User: The target is a DpnD/PcfM-like protein from Butyrivibrio, possibly just one domain of it: MATAKVNAKIELQFGDKAINEEQLISMAKNAYGKKDIKNLDIYVKPEESKAYYVVNNDITGNFDL
The starting binder is an antibody Fv: VH: DVKLVESGGGLVKLGGSLKLSCAASGFTFSHALMSWVRQTPEKRLELVAVIEAVGGDAYYPDTVKGRFTISRDNAQNTLYLQMSSLKSEDTALYYCARIVYKVGFAMGYWGQGTTLTVSS VL: DVVMTQTPLSLPVSLGDQASISCRSSQSLDHSFRGTSLHWYLQKPGQSPKLLIYKASNRASGVPDRFSGSGSGTDFTLKISRVEAEDLGVYFCSQSDMPTTTFGGGTKLEIK

Co-folded model of the target and the binder:
């Protein structure tokens, strides 16, 4: 166990959905479709039922939640 | 140098249609988040449409949703705005703008604009 | 939608004066890893808007250091330490939250 850091699990719950970080990353990778990801930002917008991503500080896209 | 050049503006009657174009150069267009912004006669700036690089999904504010369609041709480095059911409120100077991640999704580059006038 | 409110609408100045323009947002523009999503544009007479300040306080390329931006949360300020003739025009603040951008109503900086 890490004595200086918290081990954490995050789950977003909204409407009838529950989505964790690993699922969001997997969904973004699938939507992007290429294997050249070095950086990935994900912006989740539950009110739109969408998330938006930025790959390698450059390429943007989105996916449905 | 980034260059954005709009064209296709003109005088159109109420209820008419018009398609604007924006020729892009000096950057990797197929990676870019692109937008249309209009400036009304009162000089207010309003976002009109945004198009993603991947997937081609678009965003529209309610004022134009259902009437305007943003699209892109990555092979020709060209952004488009198809406008229909035009209203007097659509009279404006229309700018093509590139939204840039590295400056916080600010509109880092703007074209010179093309004017749409909607007459009765 | 995030509403952006600029004051004043018109700011008459003499050359060499300090100018100060306020922008207020209807909700916080602070982000944990993107920084503050508040930007400033200058539209000089007869020109298109040009990015001046991004993320509240960062000058865009080529912008002189007499321009400074500050603020966080919902309250932001653009200052010009010594106004020059080339600074005249309309200043717009904006917020960016992908995919949206909304603009303030503009502040016209003019000689008087």
């Amino acid at each position: 166990m890490a004595t200086a850091k918290v081990n954490a699990k995050i789950e977003l719950q909204f409407g009838d959905k529950a989505i964790n970080e690993e699922q969001l990353i997997s969904m973004a990778k699938n939507a992007y479709g290429k294997k050249d990801i070095k950086n990935l930002d994900i912006y989740v917008k539950p009110e739109e039922s969408k998330a938006y991503y930025v790959v390698n500080n450059d390429i943007t896209g989105n996916f449905d939640l | 140098d980034v260059k954005l050049v709009e064209s296709g503006g003109g005088l159109v009657k109420l209820g008419g249609s018009l398609k604007l174009s924006c020729a892009a150069s000096g950057f990797t267009f197929s990676h870019a988040l692109m937008s249309w912004v209009r400036q009304t006669p009162e000089k207010r700036l309003e976002l009109v449409a945004v198009i993603e690089a991947v997937g081609g999904d678009a965003y529209y504010p309610d004022t134009v949703k259902g009437r305007f369609t943003i699209s892109r041709d990555n092979a020709q480095n060209t952004l488009y705005l198809q406008m229909s059911s035009l209203k007097s409120e659509d009279t404006a100077l229309y700018y093509c703008a590139r939204i840039v991640y590295k400056v916080g999704f600010a509109m880092g580059y703007w074209g010179q604009g093309t004017t749409l006038t909607v007459s009765s | 939608d995030v509403v952006m409110t600029q004051t004043p609408l018109s700011l008459p100045v003499s050359l060499g004066d300090q100018a100060s323009i306020s922008c207020r947002s209807s909700q916080s523009l602070d982000h944990s890893f993107r920084g503050t999503s508040l930007h400033w544009y200058l539209q000089k007479p007869g020109q298109s808007p040009k990015l001046l300040i991004y993320k509240a306080s960062n000058r865009a390329s080529g912008v002189p250091d007499r321009f400074s931006g500050s603020g966080s949360g919902t309250d932001f300020t653009l200052k010009i330490s010594r106004v020059e003739a080339e600074d005249l025009g309309v200043y717009f603040c904006s917020q960016s939250d992908m995919p949206t951008t909304t603009f303030g109503g503009g502040t016209k900086l003019e000689i008087k």
Where does it sit?

Model: Mainly on the target's strands, around Asp41 to Val54 and Asp58 to Asn62, using loops of both the heavy chain (HC) and light chain (LC). Numbering runs sequentially along each chain, and residues without HC or LC belong to the target. Nothing here is measured: every structure and every effect on binding is a model's prediction.

User: Each candidate is compared with the parent, the best design so far. Estimate whether LC Met98Ile improves, impairs or maintains binding.

Model: It likely maintains it, and the parent stays. In CDR-L3, LC Met98 lies against Tyr52 and Thr60 and makes a backbone hydrogen bond to Lys45. Isoleucine keeps that bond and Tyr52 but trades Thr60 for Tyr43, apparently an even exchange of hydrophobic contact. HC Asp57 also loses its salt bridge to Lys50, at no evident net cost.

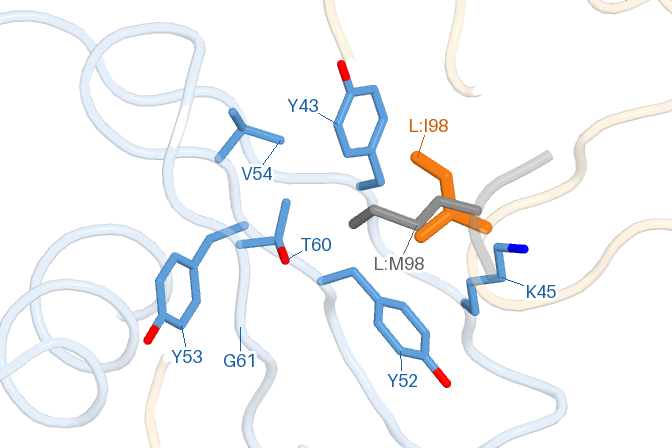
LC Met98Ile near Tyr43, Lys45, Tyr52 and Thr60, with the old side chain gray, the new one orange and target residues blue. Each close-up shows one of several predicted models, with close polar atoms joined by dashes; only those that persist from model to model count as bonds in the text.

User: Weaker or stronger with LC Phe33Tyr?

Model: Stronger, by prediction, so this becomes the parent. The contacts don't explain why. The CDR-L1 phenylalanine touches Asp41, whereas tyrosine makes no lasting contact with the target. HC Asp57 also loses a hydrogen bond to Asn62, and HC Phe105 its contact with Tyr43.

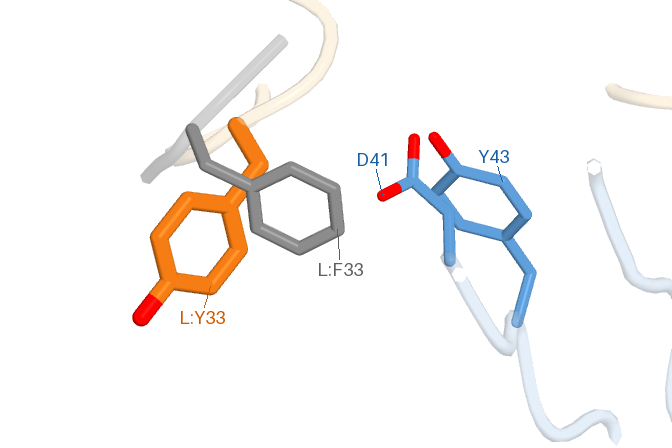
LC Phe33Tyr with Asp41 and Tyr43.

User: True or false: relative to the parent, HC Tyr101Phe would favor binding.

Model: False; it is predicted to weaken binding. HC Tyr101, in CDR-H3, rests on Val54 and Asn57 and hydrogen-bonds to Asp41. Phenylalanine keeps the packing but has no hydroxyl, and the bond disappears. That suggests the hydroxyl is a useful partner for the acidic side chain.

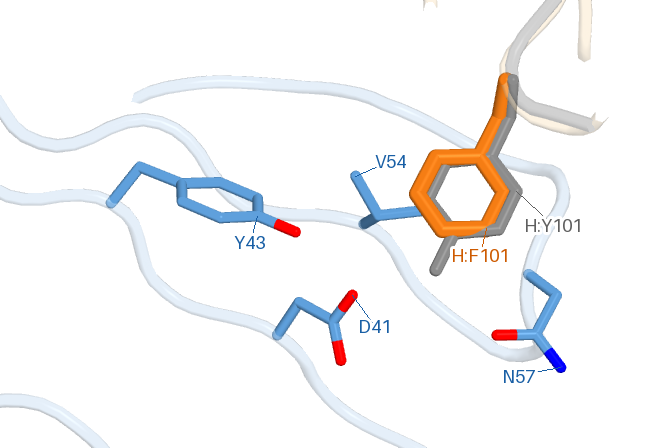
HC Tyr101Phe with Asp41, Val54 and Asn57.

User: Can you tell me whether HC Ala53Gly damages the interface?

Model: Yes, binding likely suffers. HC Ala53, in CDR-H2, forms a backbone-to-backbone hydrogen bond with Thr60. Glycine holds no steady contact, although HC Asp57 regains its bond to Asn62. Glycine has the same backbone groups but far more freedom, so it may let the loop slip out of position.

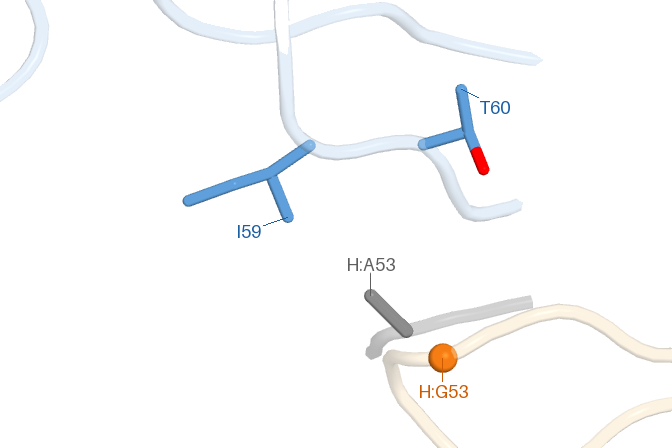
HC Ala53Gly with Ile59 and Thr60.

User: Is binding better after HC Tyr101Arg, or not?

Model: Not. It is predicted to be far worse. Tyrosine bonds to Asp41 while covering Val54 and Asn57; with arginine, no reliable bound structure emerges. Arginine could in principle pair with Asp41, but a flexible, charged chain is probably a poor substitute for a ring lying on valine.

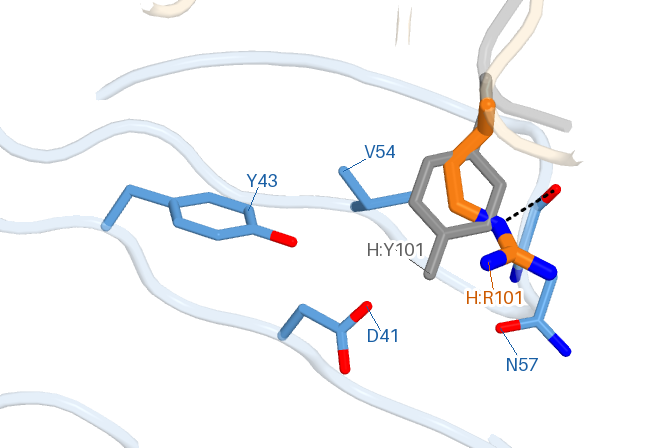
HC Tyr101Arg with Asp41, Tyr43, Val54 and Asn57.

User: What is your estimate for HC His31Glu: does it improve, impair or maintain binding?

Model: It likely impairs it severely. HC His31, in CDR-H1, hydrogen-bonds to Asp58 and touches both Asp58 and Ile59. The glutamate candidate cannot be placed on the target with confidence. A plausible cause is that it puts a negative charge where Asp58 had a hydrogen-bond donor.

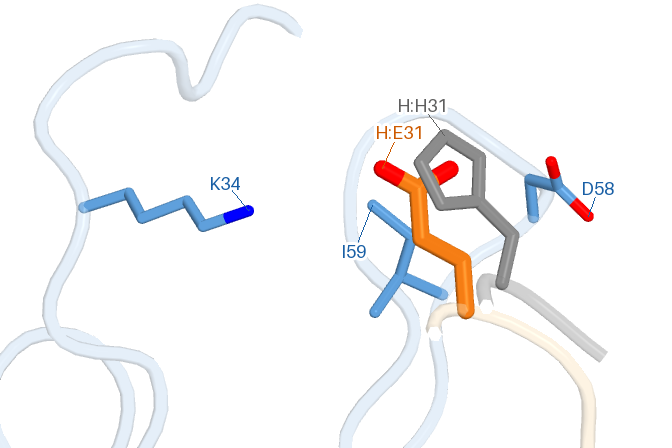
HC His31Glu with Lys34, Asp58 and Ile59.

User: Is the binder weaker or stronger with HC Val54Pro?

Model: Much weaker, the model predicts. HC Val54 nestles against Tyr32 and Ile59, and its backbone bonds to that of Thr60. With proline, the binding arrangement is uncertain. Proline lacks a backbone NH and restricts the loop's shape, either of which could disrupt pairing with the target strand.

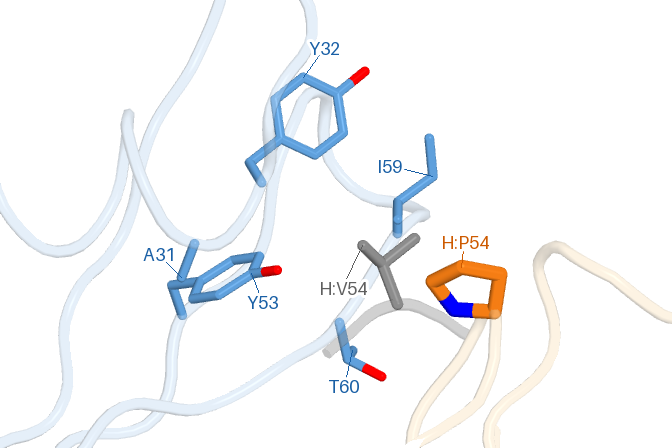
HC Val54Pro with Tyr32, Ile59 and Thr60.

User: True or false: HC Glu52Phe would favor binding.

Model: True, in the prediction, and it is the new parent. The CDR-H2 glutamate touches Gly61 and Asn62 and hydrogen-bonds to Asn62. Phenylalanine gives up that bonding and spreads across Tyr52, Thr60 and Gly61. Glycine leaves the strand's surface open, so a flat ring probably fits well there beside the tyrosine. LC Met98 also gains contact with Tyr43, while the salt bridge from HC Asp57 to Lys50 is lost.

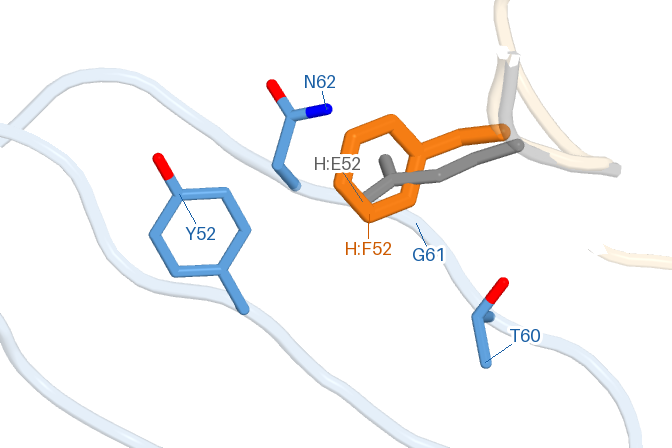
HC Glu52Phe with Tyr52, Thr60, Gly61 and Asn62.

User: Would HC Phe52Leu damage the interface?

Model: No, binding likely holds, and the parent keeps phenylalanine. Leucine still covers Tyr52 and Gly61, reaching Asn62 instead of Thr60. Meanwhile, Thr60 picks up packing from HC Leu33 and HC Val54, plus a backbone hydrogen bond from HC Ala53. Hydrophobic bulk seems to matter more here than aromaticity.

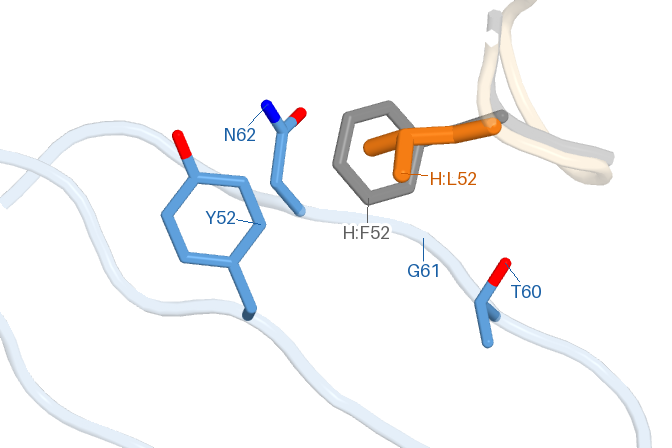
HC Phe52Leu with Tyr52, Thr60, Gly61 and Asn62.

User: Is binding better after HC Phe52Lys?

Model: No, it is expected to be far worse. Phenylalanine's packing on Tyr52, Thr60 and Gly61 gives way to a complex the model cannot settle on. Burying a positive charge there may be costly. Charge alone isn't the whole story, since the original glutamate is accommodated, perhaps because it finds hydrogen-bond partners.

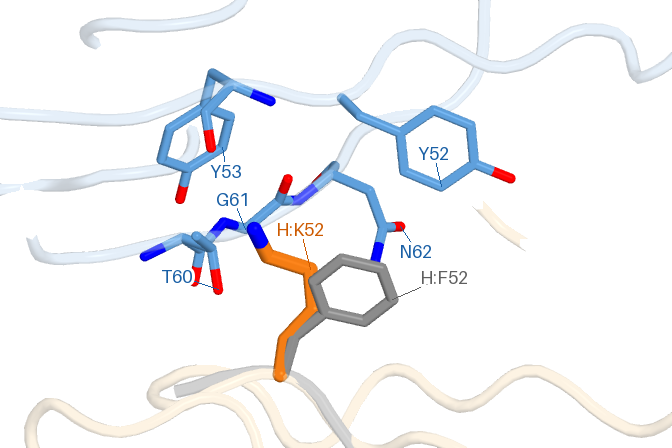
HC Phe52Lys laid onto the parent's pose, with Tyr52, Thr60, Gly61 and Asn62.

User: Estimate the effect of LC Met98Tyr on binding.

Model: It likely improves it greatly, and this candidate takes over as parent. Methionine touches Tyr43, Tyr52 and Thr60 and bonds through its backbone to Lys45. Tyrosine keeps all that, adds Val54, and hydrogen-bonds to the backbones of Tyr53 and Gly61. Its ring seems to fill the hydrophobic patch while its hydroxyl reaches polar groups that neither methionine nor isoleucine engages.

The heavy chain shifts too. HC Leu33 meets Thr60, and HC Ala53 and HC Val54 gain backbone hydrogen bonds to Thr60 and Tyr53 respectively, though HC Asp57 stops packing against Asn62.

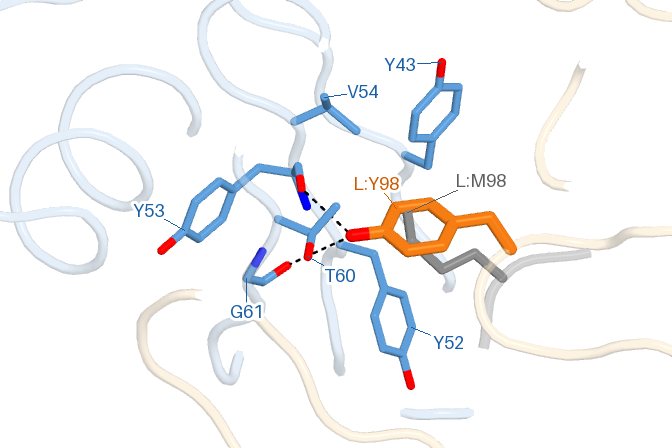
LC Met98Tyr with Tyr43, Tyr52, Tyr53, Val54, Thr60 and Gly61.

User: Weaker or stronger with HC Phe52Asn?

Model: Far weaker, as modelled. In this parent the ring spans Tyr52, Thr60, Gly61 and Asn62, whereas asparagine yields no trustworthy complex. Short and polar, it probably can neither cover the surface as phenylalanine and leucine do nor reproduce the longer glutamate's hydrogen bonds.

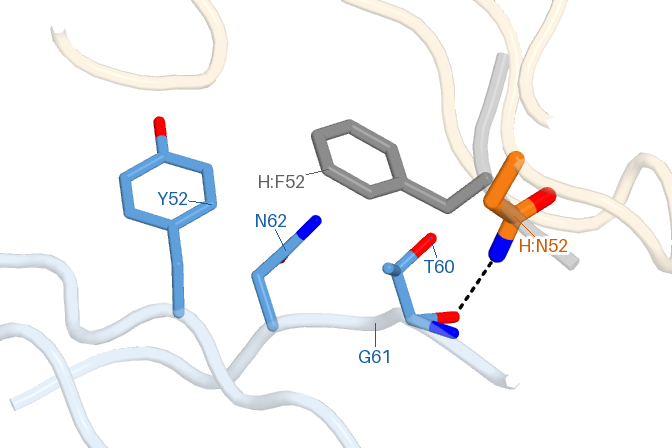
HC Phe52Asn with Tyr52, Thr60, Gly61 and Asn62.

User: True or false: HC His31Ile would favor binding.

Model: False; predicted binding falls sharply. Isoleucine retains histidine's contact with Ile59 but cannot hydrogen-bond to Asp58. HC Val54 also loses Ile59 and its bond to Tyr53, and HC Asp57 its backbone bond to Asn62. Taken with the glutamate result, this suggests that Asp58 needs a donor opposite it.

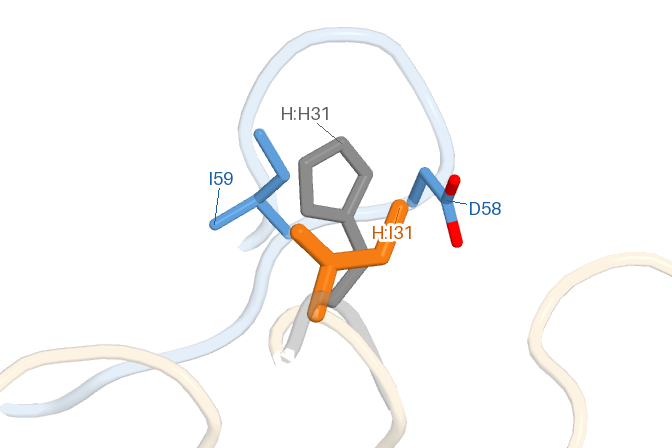
HC His31Ile with Asp58 and Ile59.

User: Can you tell me whether HC Ala53His harms the interface?

Model: Yes, binding likely suffers badly. Histidine preserves alanine's backbone bonding to Thr60 and even adds contact with Ile59. However, HC Phe52 loses Asn62, and HC Val54 loses both Tyr32 and its bond to Tyr53. The larger side chain appears to make room by displacing its neighbors.

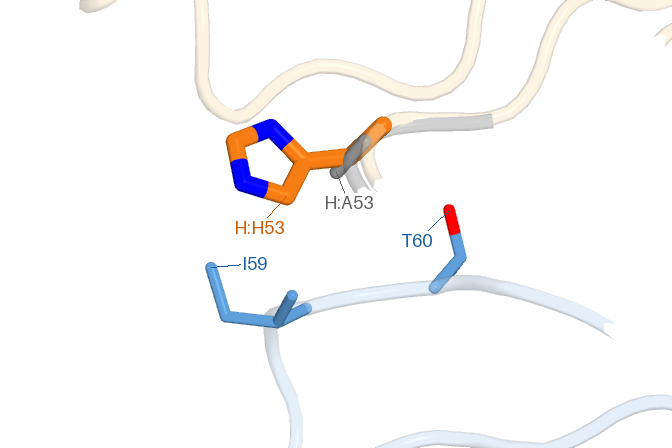
HC Ala53His with Ile59 and Thr60.

User: Is binding better after HC Ala53Arg, or not?

Model: Not. The prediction is much worse. Arginine reaches Ile59 but forfeits alanine's backbone bonding to Thr60. HC His31 comes away from Ile59, and HC Val54 again loses Tyr32 and Tyr53. Crowding is a likely explanation, this time disturbing the strand pairing as well.

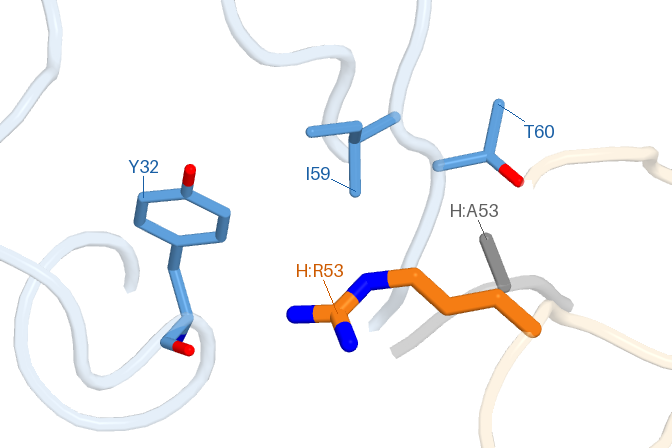
HC Ala53Arg with Tyr32, Ile59 and Thr60.

User: Does HC Ala53Ile improve, impair or maintain binding?

Model: It likely impairs it heavily. Isoleucine keeps alanine's backbone-to-backbone bond with Thr60 and presses on Ile59 and Thr60. Yet HC Val54 loses Ile59 and its bond to Tyr53, and HC Asp57 its backbone bond to Asn62. Aromatic, charged and aliphatic replacements all fare poorly, which points to size as their shared problem.

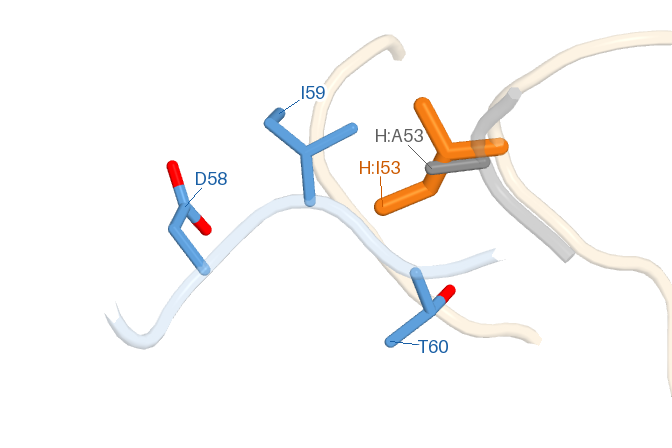
HC Ala53Ile with Asp58, Ile59 and Thr60.

User: Which design comes out best overall?

Model: The one carrying LC Phe33Tyr, HC Glu52Phe and LC Met98Tyr. It is predicted to bind far better than the start, with a confidently modelled interface.
Its sequence is: VH: DVKLVESGGGLVKLGGSLKLSCAASGFTFSHALMSWVRQTPEKRLELVAVIFAVGGDAYYPDTVKGRFTISRDNAQNTLYLQMSSLKSEDTALYYCARIVYKVGFAMGYWGQGTTLTVSS VL: DVVMTQTPLSLPVSLGDQASISCRSSQSLDHSYRGTSLHWYLQKPGQSPKLLIYKASNRASGVPDRFSGSGSGTDFTLKISRVEAEDLGVYFCSQSDYPTTTFGGGTKLEIK

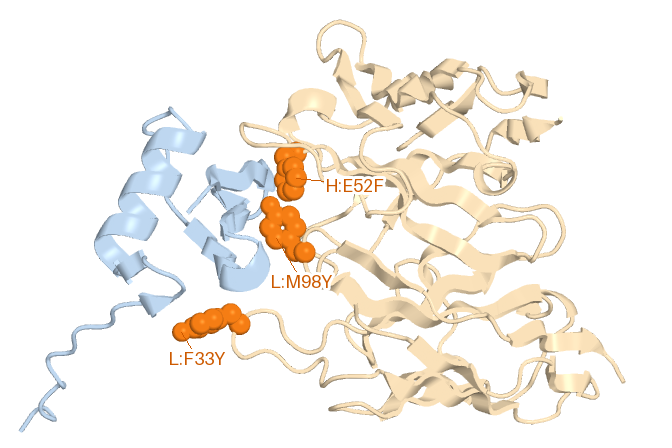
The whole final complex, with the target pale blue, the binder pale orange and the side chains that differ from the start as orange spheres.

User: So what does this target want from a binder?

Model: The predictions favor hydrophobic coverage of the strands, held in place by specific hydrogen bonds. At LC 98 they prefer tyrosine, which lies across Tyr43, Tyr52, Val54 and Thr60 and bonds to the target's backbone. At HC 52, phenylalanine or leucine suits the surface around Tyr52 and Gly61. The acidic residues appear to want rings that donate hydrogen bonds: HC Tyr101 for Asp41 and HC His31 for Asp58. Pairing with Thr60 is best served by small HC Ala53 beside HC Val54. Tyrosine is also favored at LC 33, for unclear reasons.

HC Phe105 and LC Arg34 on Tyr43, LC Pro99 on Tyr52, and the salt bridges from LC Asp97 to Lys45 and HC Asp57 to Lys50 also line the interface, though no candidate replaces these residues.

The predictions argue against glycine or bulk at HC 53, proline at HC 54, lysine or asparagine at HC 52, glutamate or isoleucine at HC 31, and phenylalanine or arginine at HC 101. They favor a new contact when it leaves the surrounding hydrogen bonds largely intact.